The target is a DUF551 domain-containing protein: MNWVSVNEALPESKDDSVLVCSVDGSKYDDNGFPEGGIDFVHIQDYFDDITAGLDENGNQLYTKRYIEMGITHWMYLPELPEDAK

The starting design is a 68-residue minibinder: SLREARRILRRILPRRPESFRRQVARFREIRRADPGISNDEIAEILRREFPEHAKEASRVRDMMKILQ

Predicted structure:
Amino acid sequence: MNWVSVNEALPESKDDSVLVCSVDGSKYDDNGFPEGGIDFVHIQDYFDDITAGLDENGNQLYTKRYIEMGITHWMYLPELPEDAK
Amino acid sequence: SLREARRILRRILPRRPESFRRQVARFREIRRADPGISNDEIAEILRREFPEHAKEASRVRDMMKILQ
């Protein structure tokens, strides 16, 4: 099991998905994280920049969805074996 | 391991919204009808058939790479 802290690294931005968890608890609104705080999310949706309004001087602020969701760790899923294509 | 990943994803799937679960079922139907279709092509079909949930198709595709 190779969980990576979001404070150590983020996944490479690409059209793929990763497992995520929150050791502090989920910030999901209605549904929370399933099964002990583990979920499956798309990298670009959760780890790319999104706009977060303006600061007091009118400068654009950015955040990432994983921050808003309270995600603390992520991991890539294993690669498929050749004969399991 | 792949077996562990499948076990985790099978536990996550029932907790997904109904729209997601319907798209998983549709993914399986399309694959059965056309075994040579690519995962990306199925995702495009899902975006057309479930336009209100178009963002989910990539997540369905990625989950099904592991489950099927």

The site centres on target strands carrying S17, L19 and the stretch from D39 to H42. Nearby loops supply the acidic D15 and D16 and the nonpolar I38, L77, P78 and L80, while helices contribute D45, Y46 and R65. The binder meets this surface mainly with helices 1 and 4.

Each variant is compared with its parent, the best design so far. All structures and binding effects here come from computation, not experiment.

## Variant 1: K55R

The binder's K55, on helix 4, makes no lasting contact with the target. Does it matter if arginine carries the positive charge there instead?

Result: The swap is predicted to boost binding, and this variant becomes the parent. R55 lies against the target's D45 and forms a salt bridge with it, despite the target's positive R65 nearby. The binder's R59 also gains contact with the target's F40. Arginine's broad charged tip may reach D45 more easily, though that need not make the bridge essential.

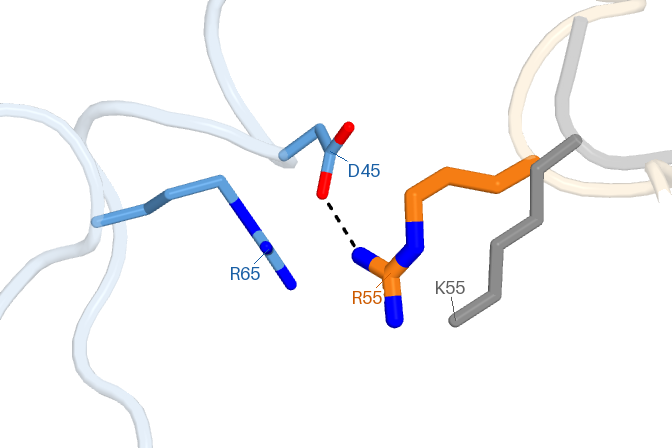
K55R with the old side chain in gray, the new one in orange, and the target's D45 and R65 in blue. The close-ups each come from a single predicted structure, whose polar contacts are dashed; the text goes by what most predictions agree on, which may be fewer bonds.

## Variant 2: E4M and P14A

On binder helix 1, E4 rests against the target's M1, while P14 has no steady partner. What happens when they become methionine and alanine?

Result: Computed binding goes up, and both swaps are carried forward. Neither new residue holds a contact with the target. Elsewhere, the binder's I12 gains contact with the target's F40, and its I66 slips away from L77. Replacing proline may steady the helix, but the contacts offer no clear explanation, and neither swap can be credited alone.

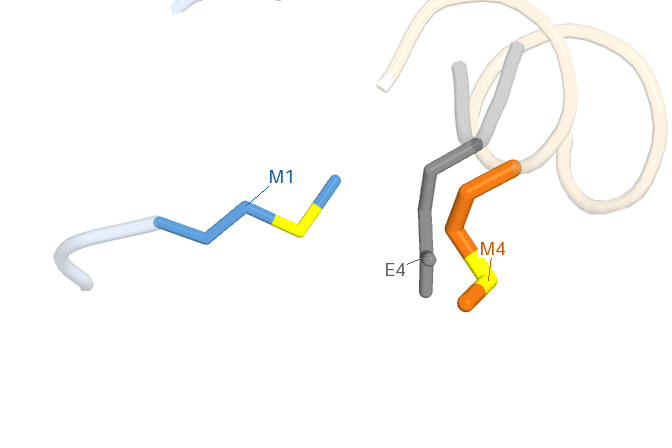
E4M beside the target's M1.

## Variant 3: L9W and D62R

L9 on binder helix 1 sits against the target's F40 and L77. D62 on helix 4 touches the target's D16, S17 and F40 and hydrogen-bonds to S17, close to the like charges of D15 and D16. How do a larger ring at 9 and a reversed charge at 62 fare?

Result: The predicted effect is strongly negative, and the parent stays. The model cannot place this binder reliably, so there are no new contacts to read. Tryptophan may crowd a snug spot, arginine may break the S17 hydrogen bonds, or both.

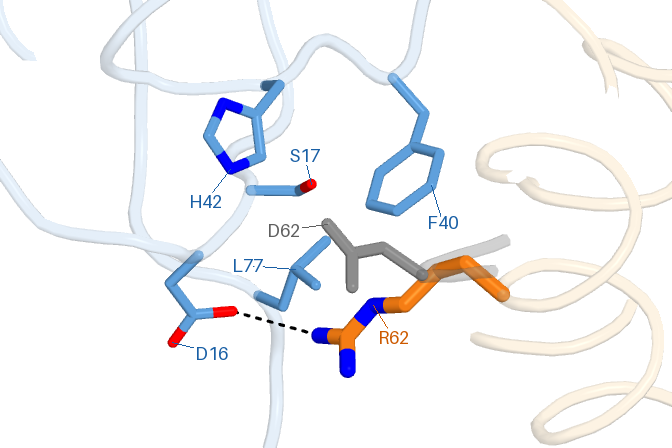
D62R with the target's D16, S17, F40, H42 and L77.

## Variant 4: S1M and L9Y

The binder's first residue, S1, only grazes the target's P78, and L9 lies on the target's F40 and L77. What do methionine and tyrosine do in their places?

Result: This is a far poorer predicted binder, with no dependable bound arrangement, and it is set aside. Both variants with an aromatic residue at 9 fall sharply, which suggests that the space suits leucine better than a ring. Neither tests that position alone, however.

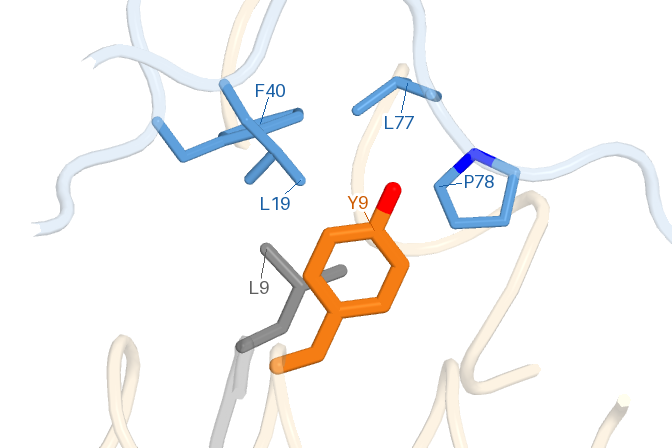
L9Y among the target's L19, F40, L77 and P78.

## Variant 5: K65R

The binder's K65, on helix 4, brushes the target's D16 and L80. Does exchanging lysine for arginine make a difference here?

Result: Computed binding is about level, so the parent is kept. The new arginine forms a salt bridge with D16, and the binder's R61 and I66 gain contacts, but its R59 loses those with the target's V41 and Y46. The gains and losses may cancel.

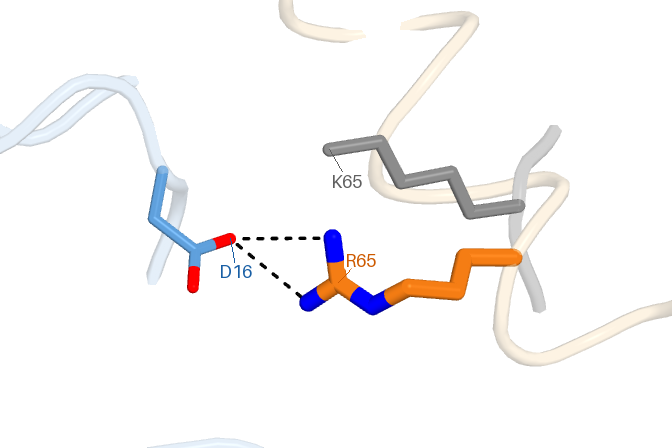
The binder's K65R next to the target's D16.

## Variant 6: A54P

A54 on binder helix 4 has no regular contact with the target. What follows from putting proline there?

Result: The predicted effect is roughly neutral, and the swap is dropped. P54 also stays clear of the target. The binder's I66 regains the target's L77, while its R59 loses hydrogen bonds to F40 and Y46. Proline often disrupts helices, but may be tolerated this early in one.

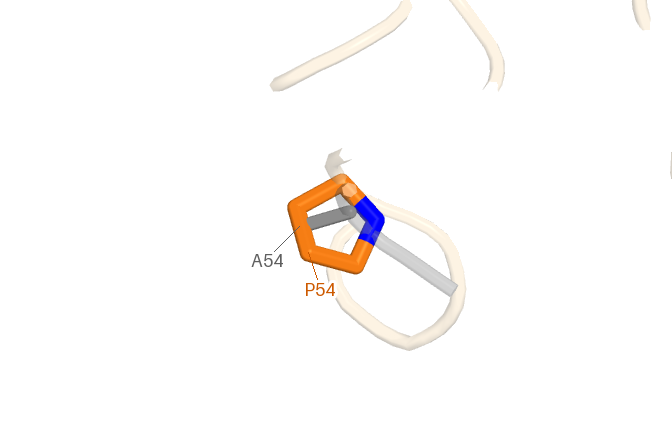
A54P, with no target residue near enough to be drawn.

## Variant 7: R15N and R55E

R15 on binder helix 1 leans on the target's P34, and R55 pairs with the target's D45. What if the first becomes asparagine and the second glutamate?

Result: By the model, the variant is about as likely to bind as the parent, which stays. N15 just reaches the target's E35, E55 has no stable partner, and the binder's R59 loses its hydrogen bonds to F40 and Y46. The D45 bridge thus appears dispensable in this pairing, perhaps because repulsion from the target's R65 disappears with it.

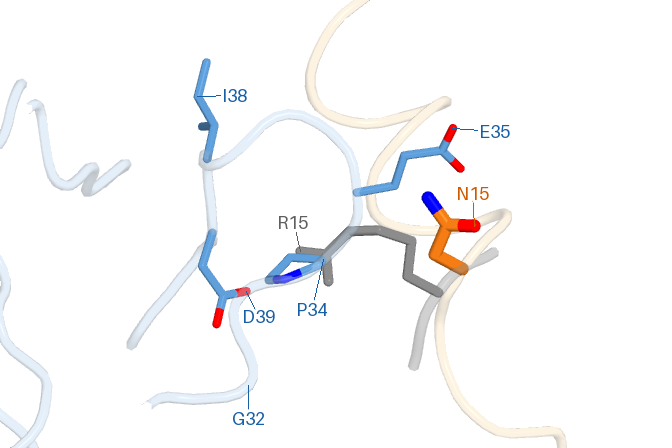
R15N near the target's P34, E35, I38 and D39.

## Variant 8: S58K

The small S58 on binder helix 4 touches the target's H42. How does a long, positive lysine compare?

Result: Predicted binding hardly moves, and serine is retained. K58 touches H42 too, and the binder's D62 is no longer close to the target's acidic D15. Lysine finds no salt bridge, which may be why its charge adds little.

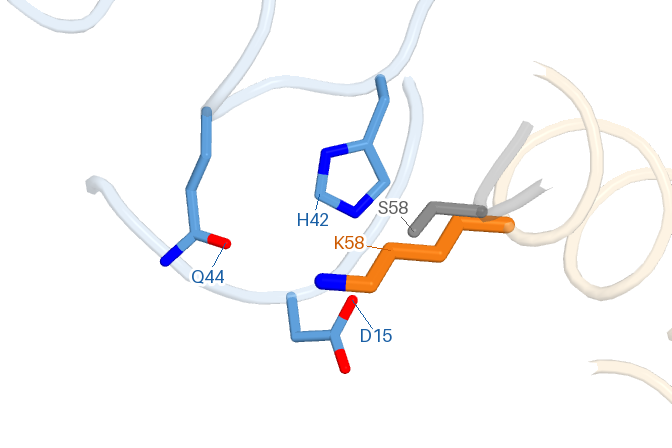
S58K with the target's D15, H42 and Q44.

## Variant 9: I66Y

Near the end of binder helix 4, I66 makes only glancing contact with the target's L77 and P78. What does tyrosine do from this position?

Result: The variant is a better predicted binder and takes over as parent. Y66 lies against the target's L77 and L80 and hydrogen-bonds to the backbone of P78. Its ring probably covers nonpolar surface that isoleucine scarcely reaches, while its hydroxyl can supply a polar link. The gain comes even though the binder's R16 loses its salt bridge to D39 and its R59 loses contact with V41.

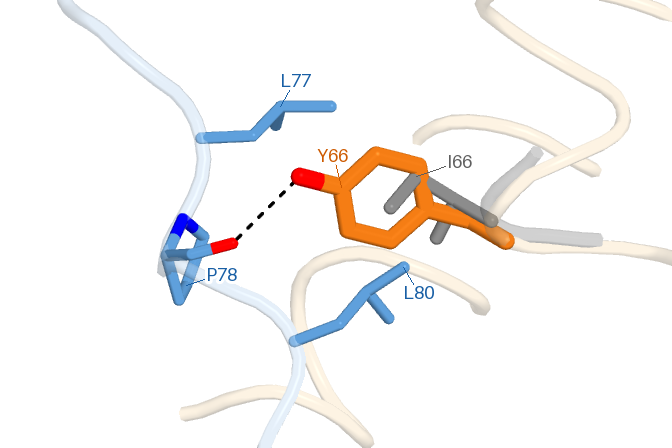
I66Y alongside the target's L77, P78 and L80.

## Variant 10: K65R

In the new parent, the binder's K65 forms a salt bridge with the target's D16. How does arginine fare in this setting?

Result: There is no appreciable change in computed binding, and lysine stays. Arginine makes the same bridge, and the binder's R16 recovers its pairing with the target's D39. Either positive side chain seems to serve D16 equally well.

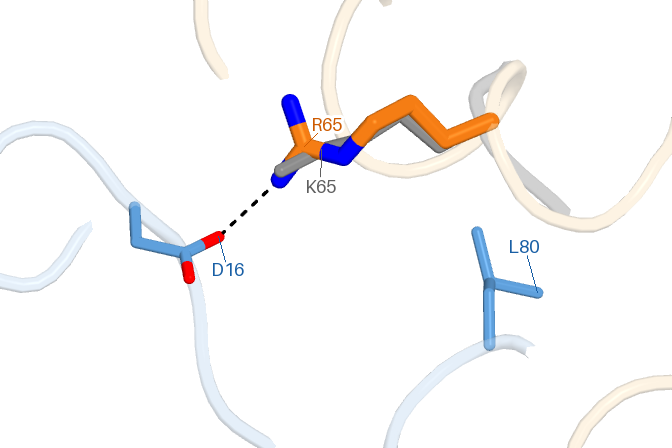
The binder's K65R with the target's D16 and L80.

## Variant 11: S58P

The binder's S58 meets the target's H42 from within helix 4. What is the effect of proline, which restricts the backbone?

Result: The variant is predicted to bind much as the parent does and is not adopted. P58 keeps the H42 contact, while the binder's P17 and R59 pick up the target's N31 and V41, respectively. Extra contacts do not always mean stronger predicted binding.

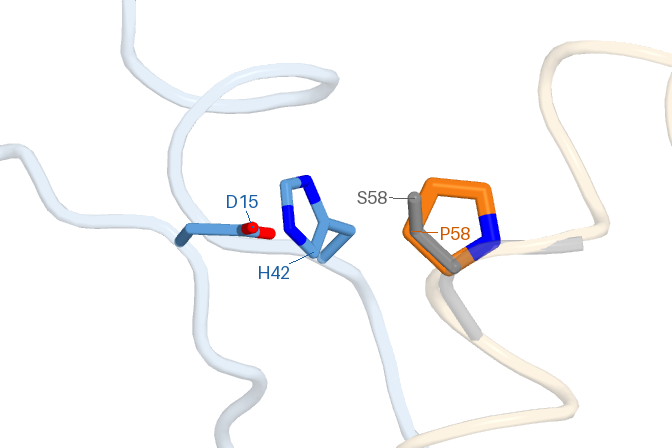
S58P beside the target's D15 and H42.

## Variant 12: S1Y and R15F

The binder's S1 skims the target's P78, and in this parent R15 hydrogen-bonds to the backbone of the target's I38. What happens when both become aromatic?

Result: The pair is predicted to diminish binding, so the parent stands. Y1 still only skims P78. F15 gives up the hydrogen bond and settles against the target's P34 and E35. The cost could come from a large ring with little to cover at position 1, from phenylalanine beside acidic E35, or from the combination.

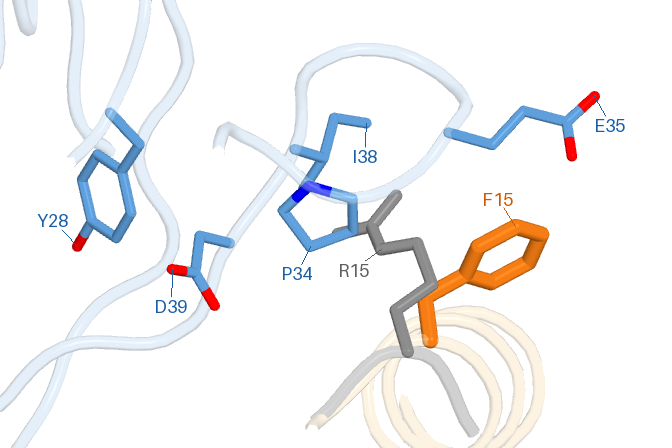
R15F with the target's Y28, P34, E35, I38 and D39.

## Variant 13: R15Y

Here the binder's R15, with its hydrogen bond to the target's I38 backbone, is the only residue changed. How does tyrosine compare?

Result: Computed binding holds about steady, and R15 remains. Y15 rests on the target's P34 and E35 and hydrogen-bonds to E35, plausibly making up for the lost bond. A ring is therefore tolerated here, so the previous decline may trace to S1Y or to phenylalanine's lack of a hydroxyl.

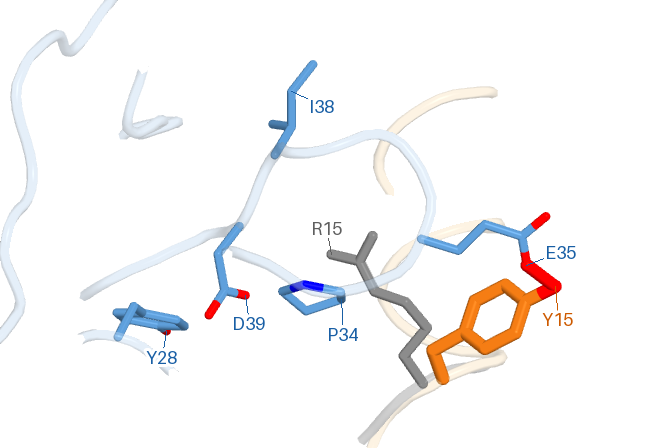
R15Y among the target's Y28, P34, E35, I38 and D39.

## Variant 14: S58D

The binder's S58 offers the target's H42 a neutral side chain. Does a negative aspartate change things?

Result: The predicted effect is negligible, and the parent is unchanged. D58 still touches H42 and sits near the target's like-charged D15, while the binder's D62 is no longer close to D15. One repulsion may simply replace another.

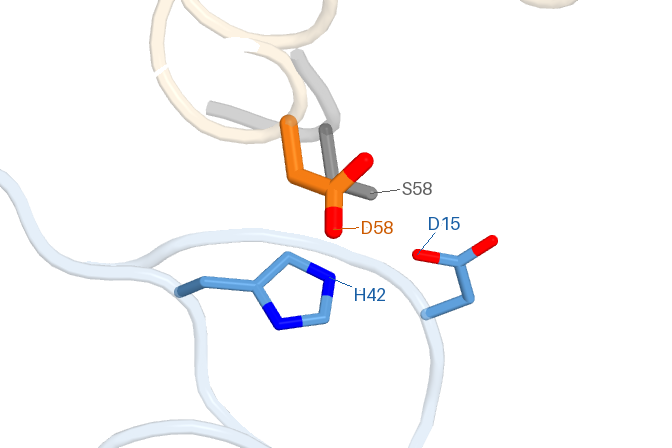
S58D near the target's D15 and H42.

## Variant 15: R15N and S58P

The binder's R15 bonds to the target's I38 backbone, and its S58 touches H42. What comes of combining asparagine at 15 with proline at 58?

Result: The model finds this variant about as likely to bind as the parent, and neither swap is kept. N15 has no persistent target contact, while P58 stays against H42. The hydrogen bond from R15 seems to contribute little.

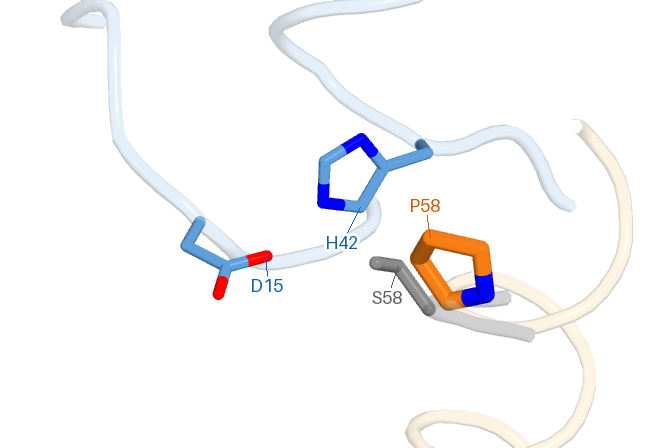
S58P with the target's D15 and H42.

## Variant 16: R15L

Leucine's side chain can neither carry a charge nor make the hydrogen bond that the binder's R15 gives the target's I38. How does it fare at this position?

Result: It yields a comparable predicted binder, so the parent carries on. L15 lies on the target's P34, and the binder's R16 and R59 regain D39 and V41, respectively. Position 15 appears to be a permissive edge of the interface.

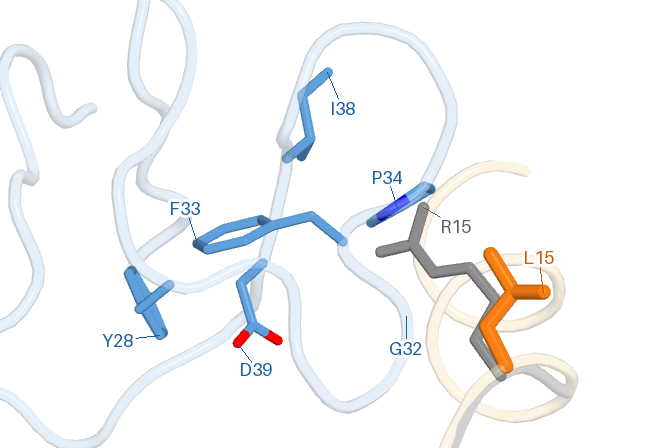
R15L near the target's Y28, P34, I38 and D39.

## Variant 17: R55Y and R59L

On binder helix 4, R55 bridges to the target's D45. R59 lies on the target's F40 and hydrogen-bonds to its backbone and to Y46. What if tyrosine and leucine replace these arginines together?

Result: Computed binding goes down steeply, and both swaps are discarded. No trustworthy complex emerges, so contacts cannot explain the drop. Losing both positive charges near acidic D45 may be too much, or one of the new side chains may fit poorly.

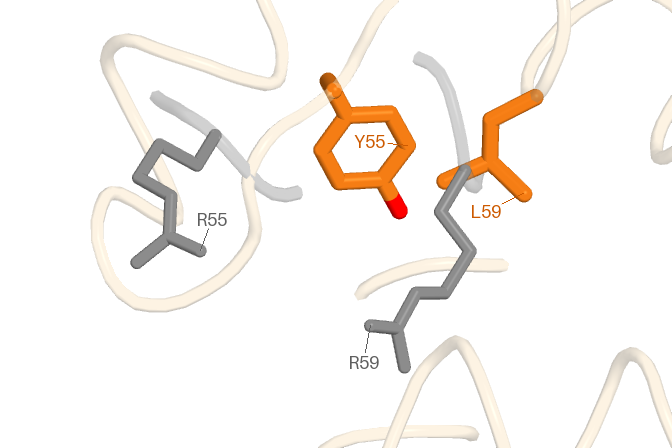
R55Y and R59L, with the old binder laid onto the new pose and no target residue close enough to be drawn.

## Variant 18: I12K and R59V

I12 on binder helix 1 covers the target's I38, D39 and F40, while R59 engages the target's F40 and Y46. What happens when position 12 gains a charge and position 59 loses one?

Result: The net predicted effect is close to nil, and the parent is retained. K12 forms a salt bridge with D39 and a hydrogen bond to the I38 backbone, and V59 sits against F40 and H42. The binder's R16 also links to D39 and the F40 backbone. These contacts may compensate for those lost, though the two swaps cannot be judged separately.

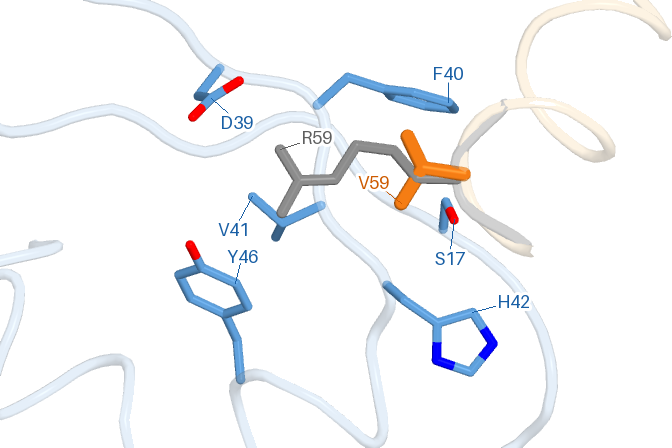
R59V with the target's F40, V41, H42 and Y46.

## Variant 19: R59F

The binder's R59 touches the target's F40 and hydrogen-bonds to that residue's backbone and to Y46. What does phenylalanine do here with no accompanying swap?

Result: Predicted binding is essentially unchanged, and the parent stays. F59 spreads across the target's V41, H42, D45 and Y46, while the binder's R16 again links to D39 and F40. Broad packing can apparently stand in for arginine's hydrogen bonds. Losing R59 is therefore unlikely to be the whole explanation for variant 17.

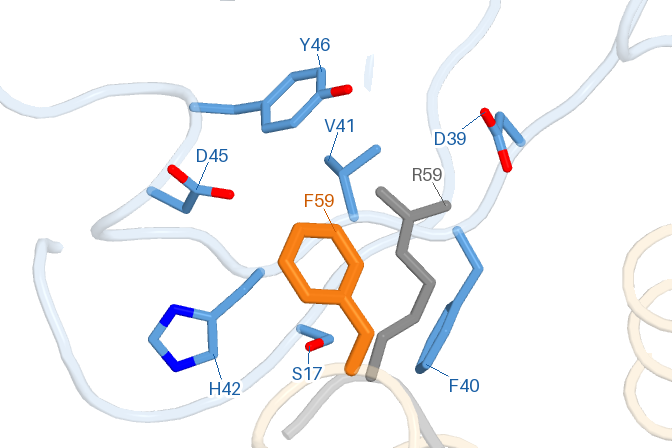
R59F among the target's F40, V41, H42, D45 and Y46.

## What this target wants

The best design overall is variant 9, a far better predicted binder than the start, carrying E4M, P14A, K55R and I66Y: SLRMARRILRRILARRPESFRRQVARFREIRRADPGISNDEIAEILRREFPEHAREASRVRDMMKYLQ

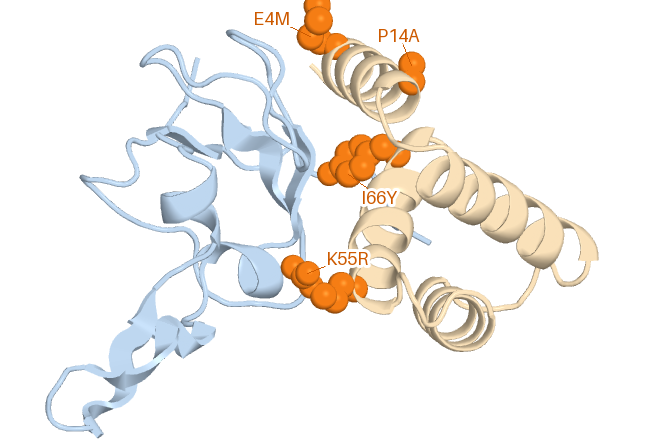
The whole final complex, with the target in pale blue, the binder in pale orange, and side chains that differ from the start as orange spheres.

The predictions favor a nonpolar face on binder helix 1, where L2, A5, I8, L9 and I12 cover the target's patch around L19, I38, F40, L77, P78 and L80. Methionine at 4 and alanine at 14 are favored as a pair, though neither holds onto the target.

On helix 4, the clearest preferences are tyrosine over isoleucine at 66, reaching the target's loop from L77 to L80, and arginine over lysine at 55, facing D45. The best design also keeps M63 on the target's F40, D62 hydrogen-bonded to S17, and the positive R61 and K65 opposite D15 and D16. Binder position 59 accepts arginine or a side chain that packs well, such as phenylalanine. Positions 15 and 58 tolerate varied chemistry with no predicted gain.

The predictions argue against replacing R55 and R59 together with tyrosine and leucine and, less strongly, against combining S1Y with R15F. They also suggest avoiding a large aromatic residue at 9 and a reversed charge at 62, although those warnings rest on paired swaps.